Nanobody variants against Clostridium perfringens GTP cyclohydrolase 1

The target is GTP cyclohydrolase 1 from Clostridium perfringens: MIDKDKIREGMKLILEAIGEDINREGLIETPDRIARMYEEIFSGIGMNAKEHLSKTFEVHSNDLVLEKDITFYSMCEHHLVPFYGKVHIAYIPNGRVVGLSKLARCVEVYSKKPQLQERLTTEIADSIMEYLDAQGVMVVVEGEHMCMTMRGVRKPGAKTVTTTYRGKFLEDESLKNDVFRMISM

The starting nanobody, numbered sequentially along its chain: QVQLVETGGGLVQPGGSLRLSCTASGFTIDYGAFNWVRQAPGKGLEWLSRIGGVTGITKYADSVKGRFTISRDNAKNTLYLQMNSLQPDDTAVYFCARELYIPGQGRFEIDSWGQGTQVTVSS

Structure prediction before any mutation:
Amino acid sequence: MIDKDKIREGMKLILEAIGEDINREGLIETPDRIARMYEEIFSGIGMNAKEHLSKTFEVHSNDLVLEKDITFYSMCEHHLVPFYGKVHIAYIPNGRVVGLSKLARCVEVYSKKPQLQERLTTEIADSIMEYLDAQGVMVVVEGEHMCMTMRGVRKPGAKTVTTTYRGKFLEDESLKNDVFRMISM
Amino acid sequence: QVQLVETGGGLVQPGGSLRLSCTASGFTIDYGAFNWVRQAPGKGLEWLSRIGGVTGITKYADSVKGRFTISRDNAKNTLYLQMNSLQPDDTAVYFCARELYIPGQGRFEIDSWGQGTQVTVSS
């Protein structure tokens, strides 16, 4: 449970520490707005995707399923500034599949906390392996990091791609290549 | 300490029924996926059935489909194999085995086996 009172007080201290007047009209309600925002954007702390991934439908074919272009927004744990972009998820079912919204919910759970893009990528893949009992999973994350665009010593506009493979994808390069081709379609 | 113990084996006549139990200790039976496997005299291991962890999806080998049913009772921390229409070629030692997926390991792997229980089908 996020403690909004602690967030409000912490934000007042931060605003004072950077030299601002916390009572000026534009800032008087900012600690409150941030406390409410953090309640939303950090709602994944301590959560997993088990419930979302257990709502499944039977299938007769275990052909590869790809859901691409899942939008995500997360917070970089180093500086608490945003990184965001797209997640692409391919999995090979084991008799059951999830609805389209459930993969997006899985991404949301793991995005809504302080994160690293590499960890986000692996947590999604491991969650699908375990909770969907998948034969294989491939996750591709394309992220834009504001700590790279906002800070003057970093390269502006940088995009980072992370990938991870589980199960059947560990052994079959042609499956990986098929997925990259499908993502580009 | 993770432990699986099979019980319920014995002698049964052809066409008969038997229910095997696999009792878990050191963990709850809803953690992991579970398999029944048998070894007939002079033969290798034959996979029979699996119940998925979170999903509860059951799967069966063709040789036992329709005759065997895998289930679990979380309150008793026990996995079951109901075996009906038993025939002499079902004679074997029957094992239960837990499969786990630990984040980062890449695949499901069997991490625990029971000691086995003998089933003999003969007149």

All structures and binding outcomes here are predicted by computation, and none is measured.

Round 1 makes I57E in CDR2 and P103I, G104K and F108K in CDR3, and predicted binding is far weaker. In the starting design, our first baseline, Ile57 rests on target Arg96, Pro103 and Gly104 meet target Asp126, and Phe108 covers target Met129, Glu130 and Asp133. The variant cannot be placed reliably. New charges at packing positions may be responsible, but no single edit can be blamed.

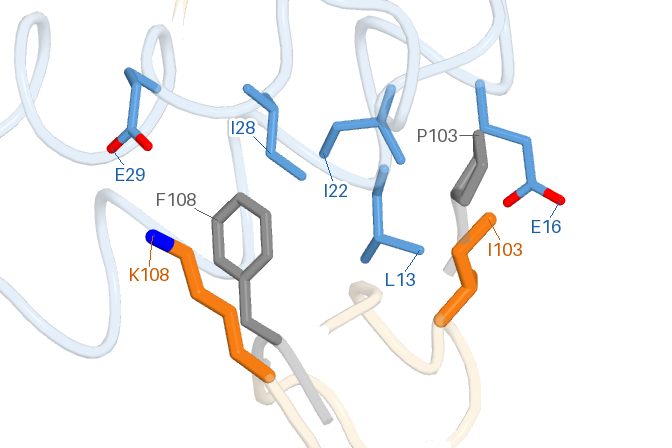
F108K and P103I, with the old binder laid onto the new pose, showing old side chains in gray, new ones in orange and target Leu13, Glu16 and Ile22 in blue. Only one of the repeated predictions is pictured each time, with dashes for its possible hydrogen bonds; the text counts only contacts that most of the models share.

Round 2 tries P103Y alone, and the modelled interface deteriorates. Tyrosine keeps proline's contact with target Asp126 and adds a hydrogen bond to Glu130, but CDR3 loses its links to target Arg166, Gly167 and Glu171. The larger ring may displace the rest of the loop.

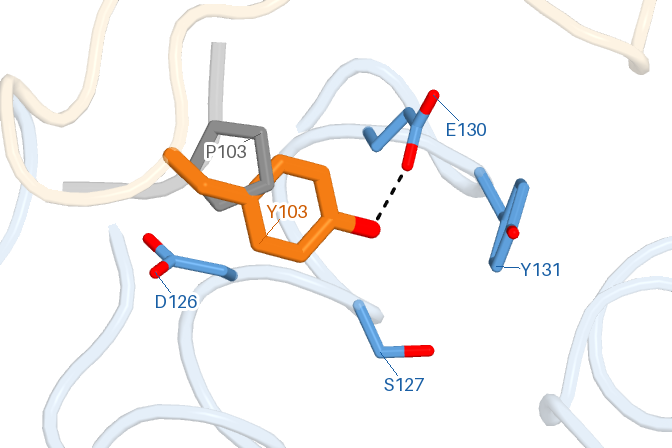
P103Y beside target Asp126, Ser127, Glu130 and Tyr131.

In round 3, Y31S in CDR1 leaves predicted binding about the same. Neither side chain holds a steady contact in this background. Some CDR3 contacts with target Asp126 and Glu171 drop out at no evident cost, and the baseline stays.

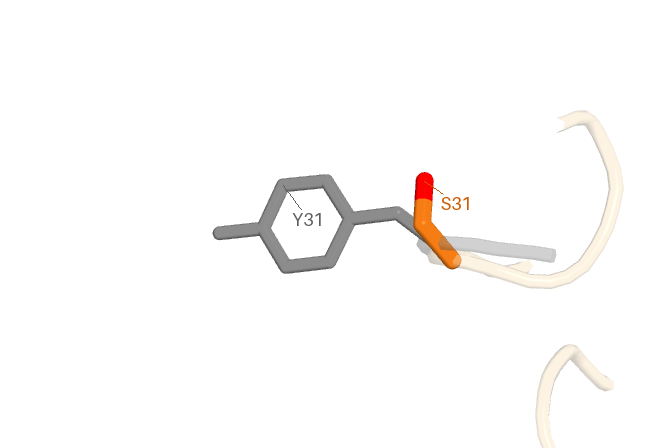
Y31S, with no target residue near enough to draw.

Round 4 makes T55N in CDR2, with a neutral predicted effect. Threonine's packing against target Leu132 gives way to hydrogen bonds from asparagine to target Thr56 and the Ser54 backbone. CDR1 gains contacts while CDR3 sheds some, apparently an even trade, and the edit is not kept.

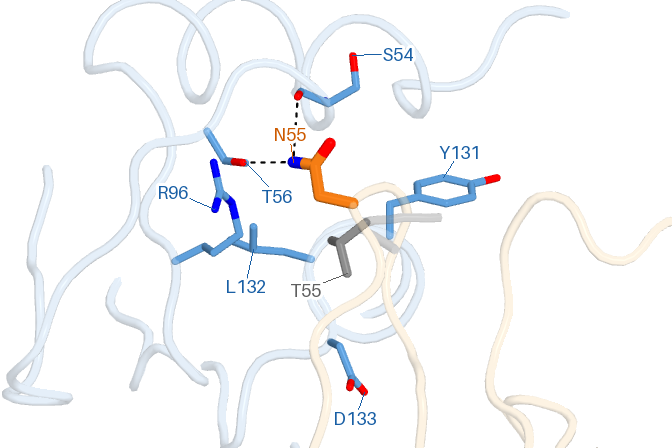
T55N among target Ser54, Thr56 and Leu132.

With I57N in round 5, the nanobody is more likely to bind, by the model. Where isoleucine leans on target Arg96, asparagine lies against Asn94 and hydrogen-bonds to the Leu132 backbone. A polar side chain may better suit this polar target loop. Binder Asp30 also gains a salt bridge to target Lys50, although hydrogen bonds to target Asn94, Arg166 and Gly167 are lost. This becomes the baseline.

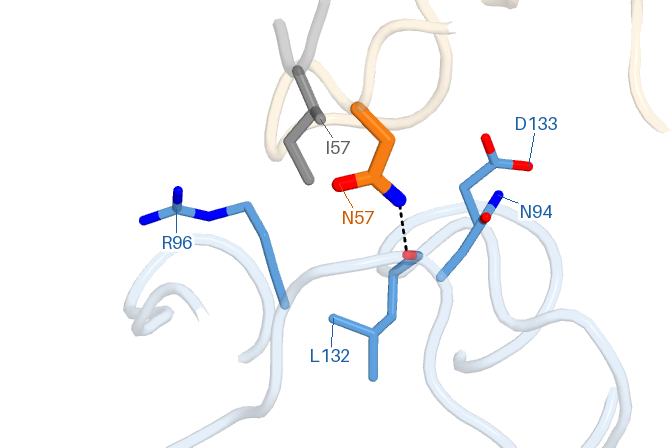
I57N with target Asn94, Arg96, Leu132 and Asp133.

Round 6 tries R107Y in CDR3, and predicted binding holds level. Arg107 has no stable partner in this baseline, whereas tyrosine reaches the hydrophobic target Leu170. The hydrogen bonds lost in round 5 return, but binder Gly104 loses its bond to target Asp126. The baseline is unchanged.

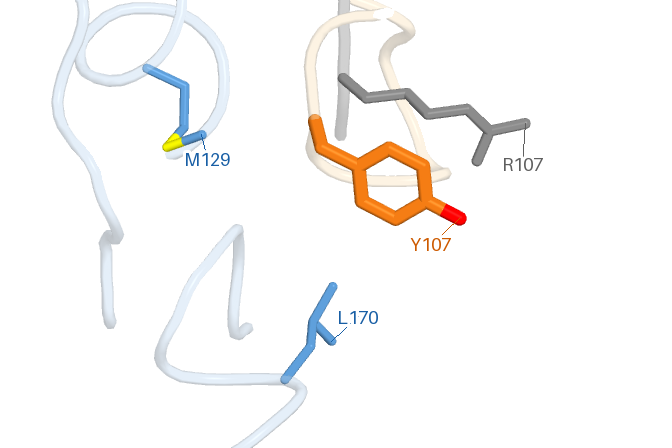
R107Y near target Met129 and Leu170.

Round 7 combines G52R, N57F, K59L and G106W, and the predicted effect is strongly negative. In the baseline, the two glycines just graze the target, at Asp133 and at Met129 and Arg166, while Asn57 bonds to the target backbone. No dependable pose emerges, so crowding by the large replacements is only a plausible explanation.

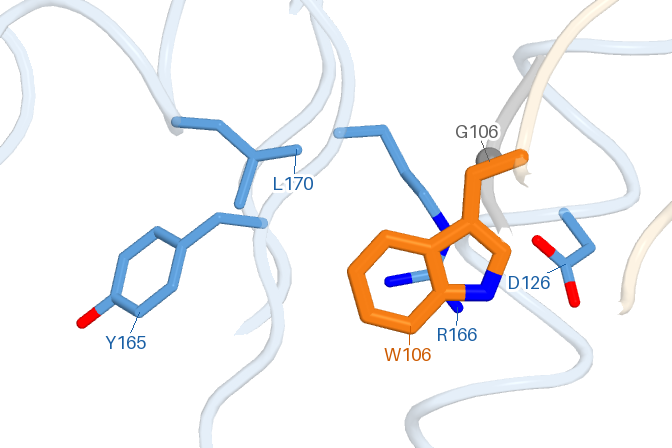
G106W with target Asp126, Tyr165, Arg166 and Leu170.

Round 8 brings G53D, N57L, Y101H and G106L, leaving the design far less likely to bind, by the model. The edits replace Tyr101, which spans target Asp126, Met129 and Glu130, and put an acid near target Glu130 and Asp133. Lost packing and charge repulsion could both matter, but the complex is too uncertain to tell.

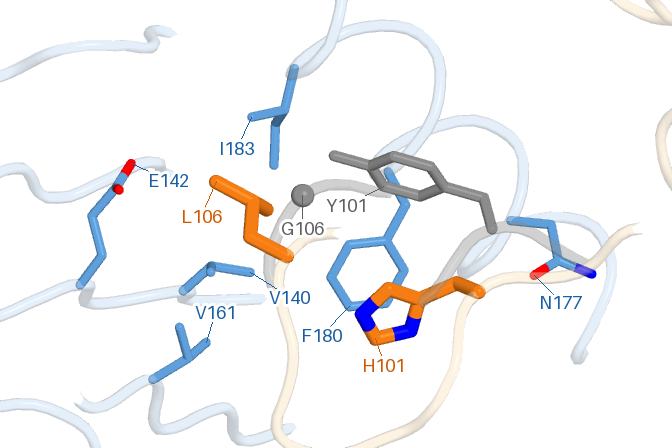
Y101H and G106L, with the old binder laid onto the new pose, near target Val140, Glu142 and Phe180.

Round 9 combines G52A, G104S, Q105T and R107Y, and the modelled interface improves. Ala52 presses on target Asp133, which glycine only brushes. Tyr107, replacing an unengaged arginine, lies across target Gly167, Leu170 and Glu171 and hydrogen-bonds to the last. Ser104 gives up glycine's backbone bond to target Asp126, and Thr105 scarcely reaches target Leu170. Closer packing may explain the gain, but no edit can take the credit, and R107Y alone is neutral in round 6. All four enter the baseline.

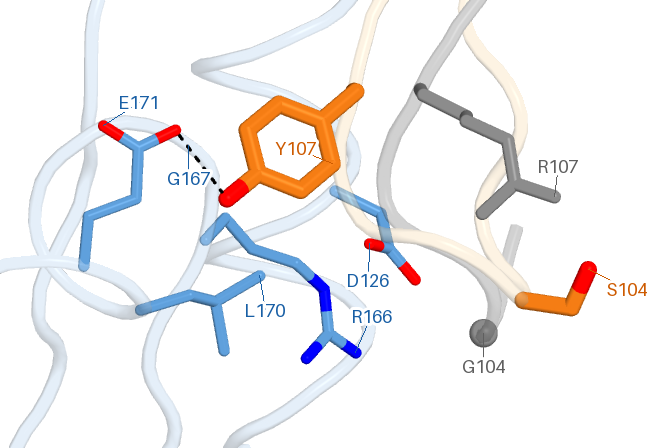
R107Y and G104S with target Asp126, Gly167, Leu170 and Glu171.

In round 10, N57Q makes little difference to predicted binding. Asn57 now sits against target Gly95 and Arg96 and bonds to the Asn94 backbone. Glutamine keeps the packing without that bond, suggesting the bond is dispensable. Asparagine stays.

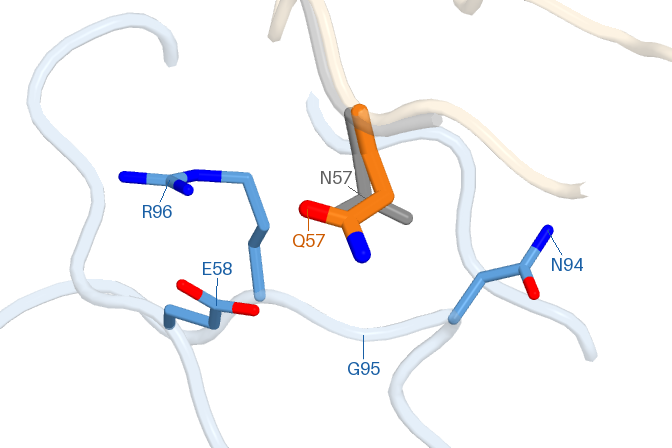
N57Q beside target Asn94, Gly95 and Arg96.

Round 11 makes N57I, and predicted binding is probably weaker. Isoleucine retains only the contact with target Arg96, and CDR1 loses its links to target Lys50 and Glu130. Though uncertain, this agrees with round 5 in pointing to a polar residue here.

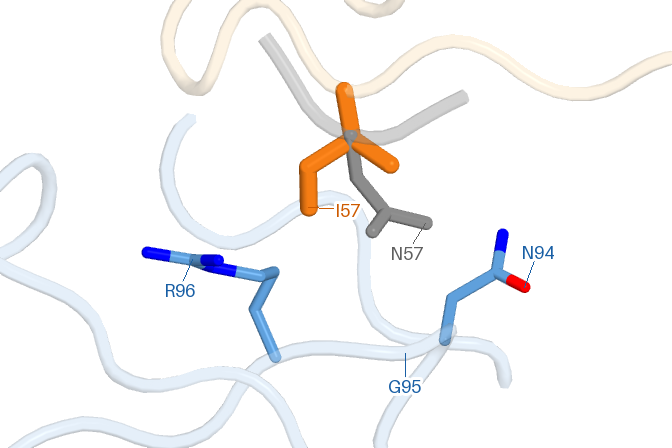
N57I beside target Asn94, Gly95 and Arg96.

Round 12 tries T55F, and the modelled interface deteriorates sharply. The ring keeps threonine's contact with target Leu132 and adds Thr56 and Arg96, but binder Asn57 comes off target Arg96 and binder Lys59 loses its bond to target Asn94. Since asparagine is tolerated here, the likely trouble is bulk that disturbs the neighbours.

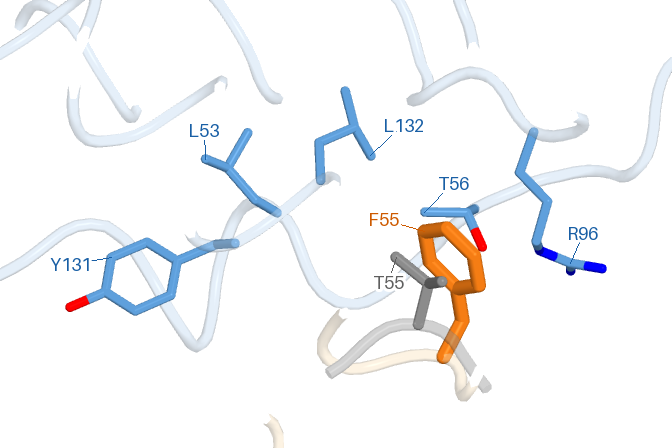
T55F among target Thr56, Arg96 and Leu132.

For Y107F in round 13, the predicted effect is negligible. Phenylalanine covers target Gly167, Leu170 and Glu171 as tyrosine does, but cannot hydrogen-bond to Glu171. The hydroxyl therefore seems to add little. Tyrosine remains in the baseline.

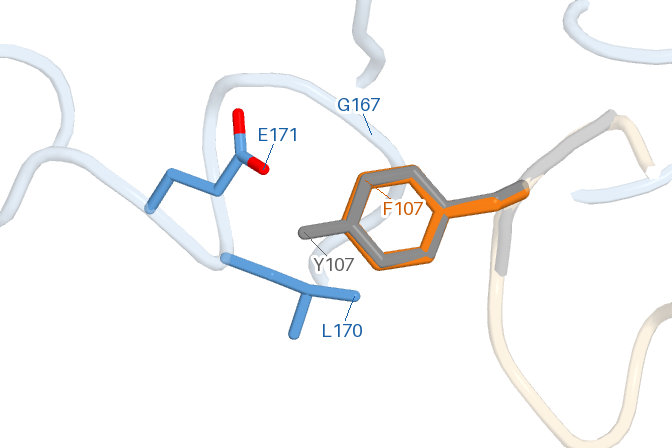
Y107F with target Gly167, Leu170 and Glu171.

Round 14 makes V54F, N57Q, Y101R and Y107S, and predicted binding is much weaker. The CDR3 rings lying on target Met129 and Leu170 are removed, and the valine against target Lys50, Ser54 and Tyr131 is enlarged. No trustworthy pose results. As N57Q alone is neutral, suspicion falls on the other three as a group.

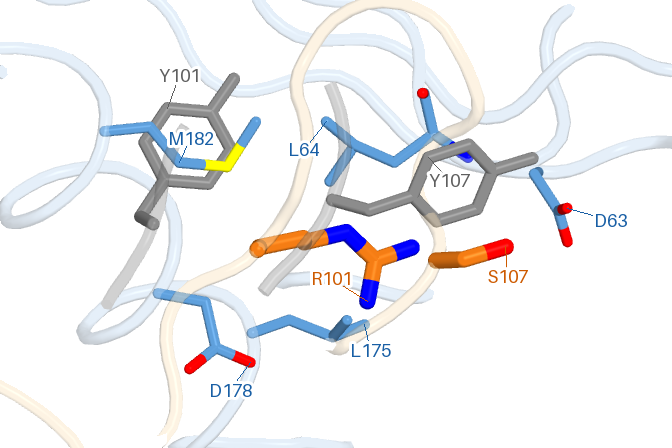
Y101R and Y107S, with the old binder laid onto the new pose, near target Asp63, Leu64 and Asp178.

Round 15 applies Y31S to the current baseline, and the predicted effect is positive. Tyr31 here touches target Glu130 and Tyr131 and hydrogen-bonds to Glu130, while serine merely skims target Lys50. Next door, binder Asp30 gains a backbone hydrogen bond to that lysine. A smaller neighbour may let Asp30 settle, which could matter only once it is engaged, as it is not in round 3. However, the same bond appears without benefit in rounds 10 and 13, so the contacts do not fully explain the result. The edit is carried forward.

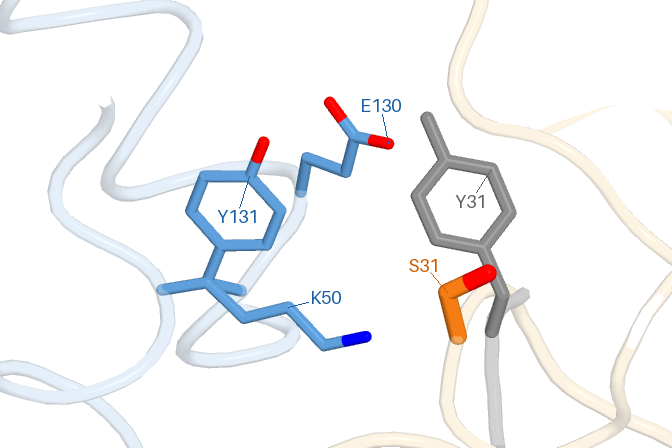
Y31S near target Lys50, Glu130 and Tyr131.

With K59Y in round 16, the design is less likely to bind, by the model. Lysine hydrogen-bonds to target Asn94, and tyrosine bonds to both its backbone and target Asp133. Yet binder Asp30 lets go of target Lys50 and binder Val54 leaves target Ser54, so the local gain seems outweighed by losses farther away.

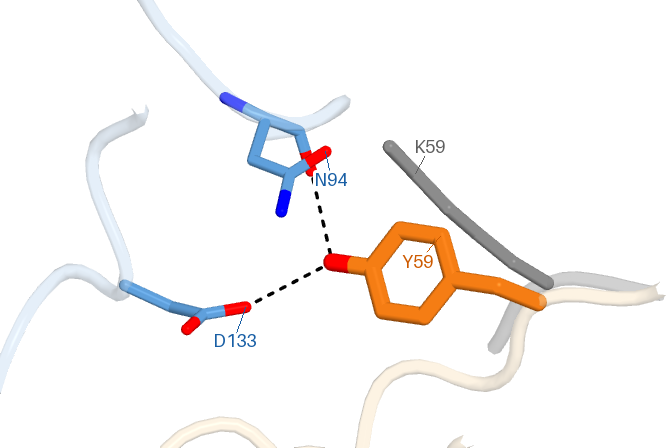
K59Y with target Asn94 and Asp133.

Round 17 makes T105Q, and the modelled interface is about as good as before. Both side chains only brush target Leu170, which suggests that position 105 contributes little to the gain in round 9. Threonine stays.

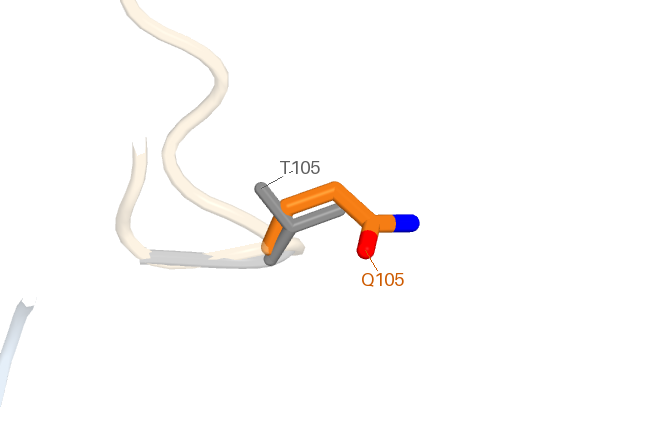
T105Q, with no target residue close enough to show.

In round 18, N57S leaves predicted binding essentially unchanged. Serine preserves the bond to the target Asn94 backbone and the contact with Arg96, though not with Gly95. A smaller polar residue apparently serves as well, and the baseline keeps asparagine.

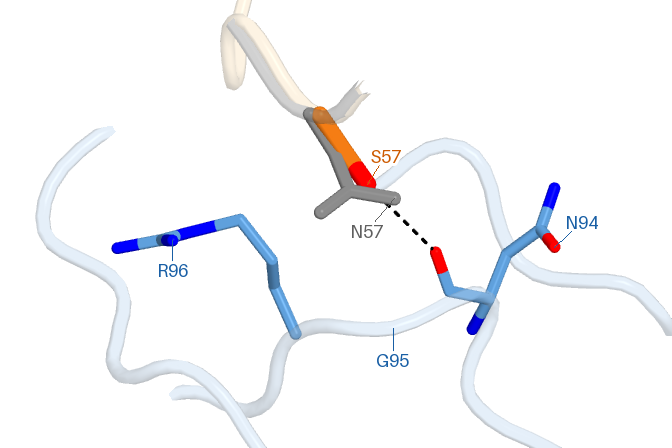
N57S beside target Asn94, Gly95 and Arg96.

The best design overall is that of round 15, carrying Y31S, G52A, I57N, G104S, Q105T and R107Y. Its predicted binding is far stronger than that of the start, and its interface is modelled with moderate confidence.

Its sequence is: QVQLVETGGGLVQPGGSLRLSCTASGFTIDSGAFNWVRQAPGKGLEWLSRIAGVTGNTKYADSVKGRFTISRDNAKNTLYLQMNSLQPDDTAVYFCARELYIPSTGYFEIDSWGQGTQVTVSS

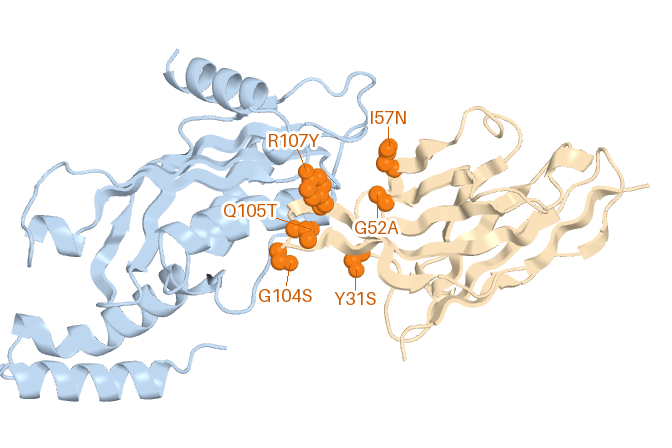
The whole final complex, with the target pale blue, the binder pale orange and side chains that differ from the start as orange spheres.

Against this target, the predictions favor a binder with aromatic side chains in CDR3. Tyr101 and Phe108 lie on the target helix around Met129 and Glu130, though neither is tested alone, and tyrosine or phenylalanine at 107 covers target Leu170. Pro103 meets target Asp126, and Gly106 pairs backbone to backbone with target Gly167. In CDR2, the favored design has Arg50 and a small Ala52 at target Asp133, Val54 against target Tyr131, a modest side chain at 55, a polar one at 57 (asparagine, glutamine or serine) and Lys59 at target Asn94. In CDR1, it pairs Asp30 with target Lys50 and has serine at 31.

The predictions disfavor the aromatic replacements tried at binder positions 55, 59 and 103, each of which adds local contacts while costing others elsewhere. They also disfavor the combinations that replace Tyr101 or Phe108, or that put large or charged residues at 52, 53 and 106, although the share of each edit in those losses is unresolved.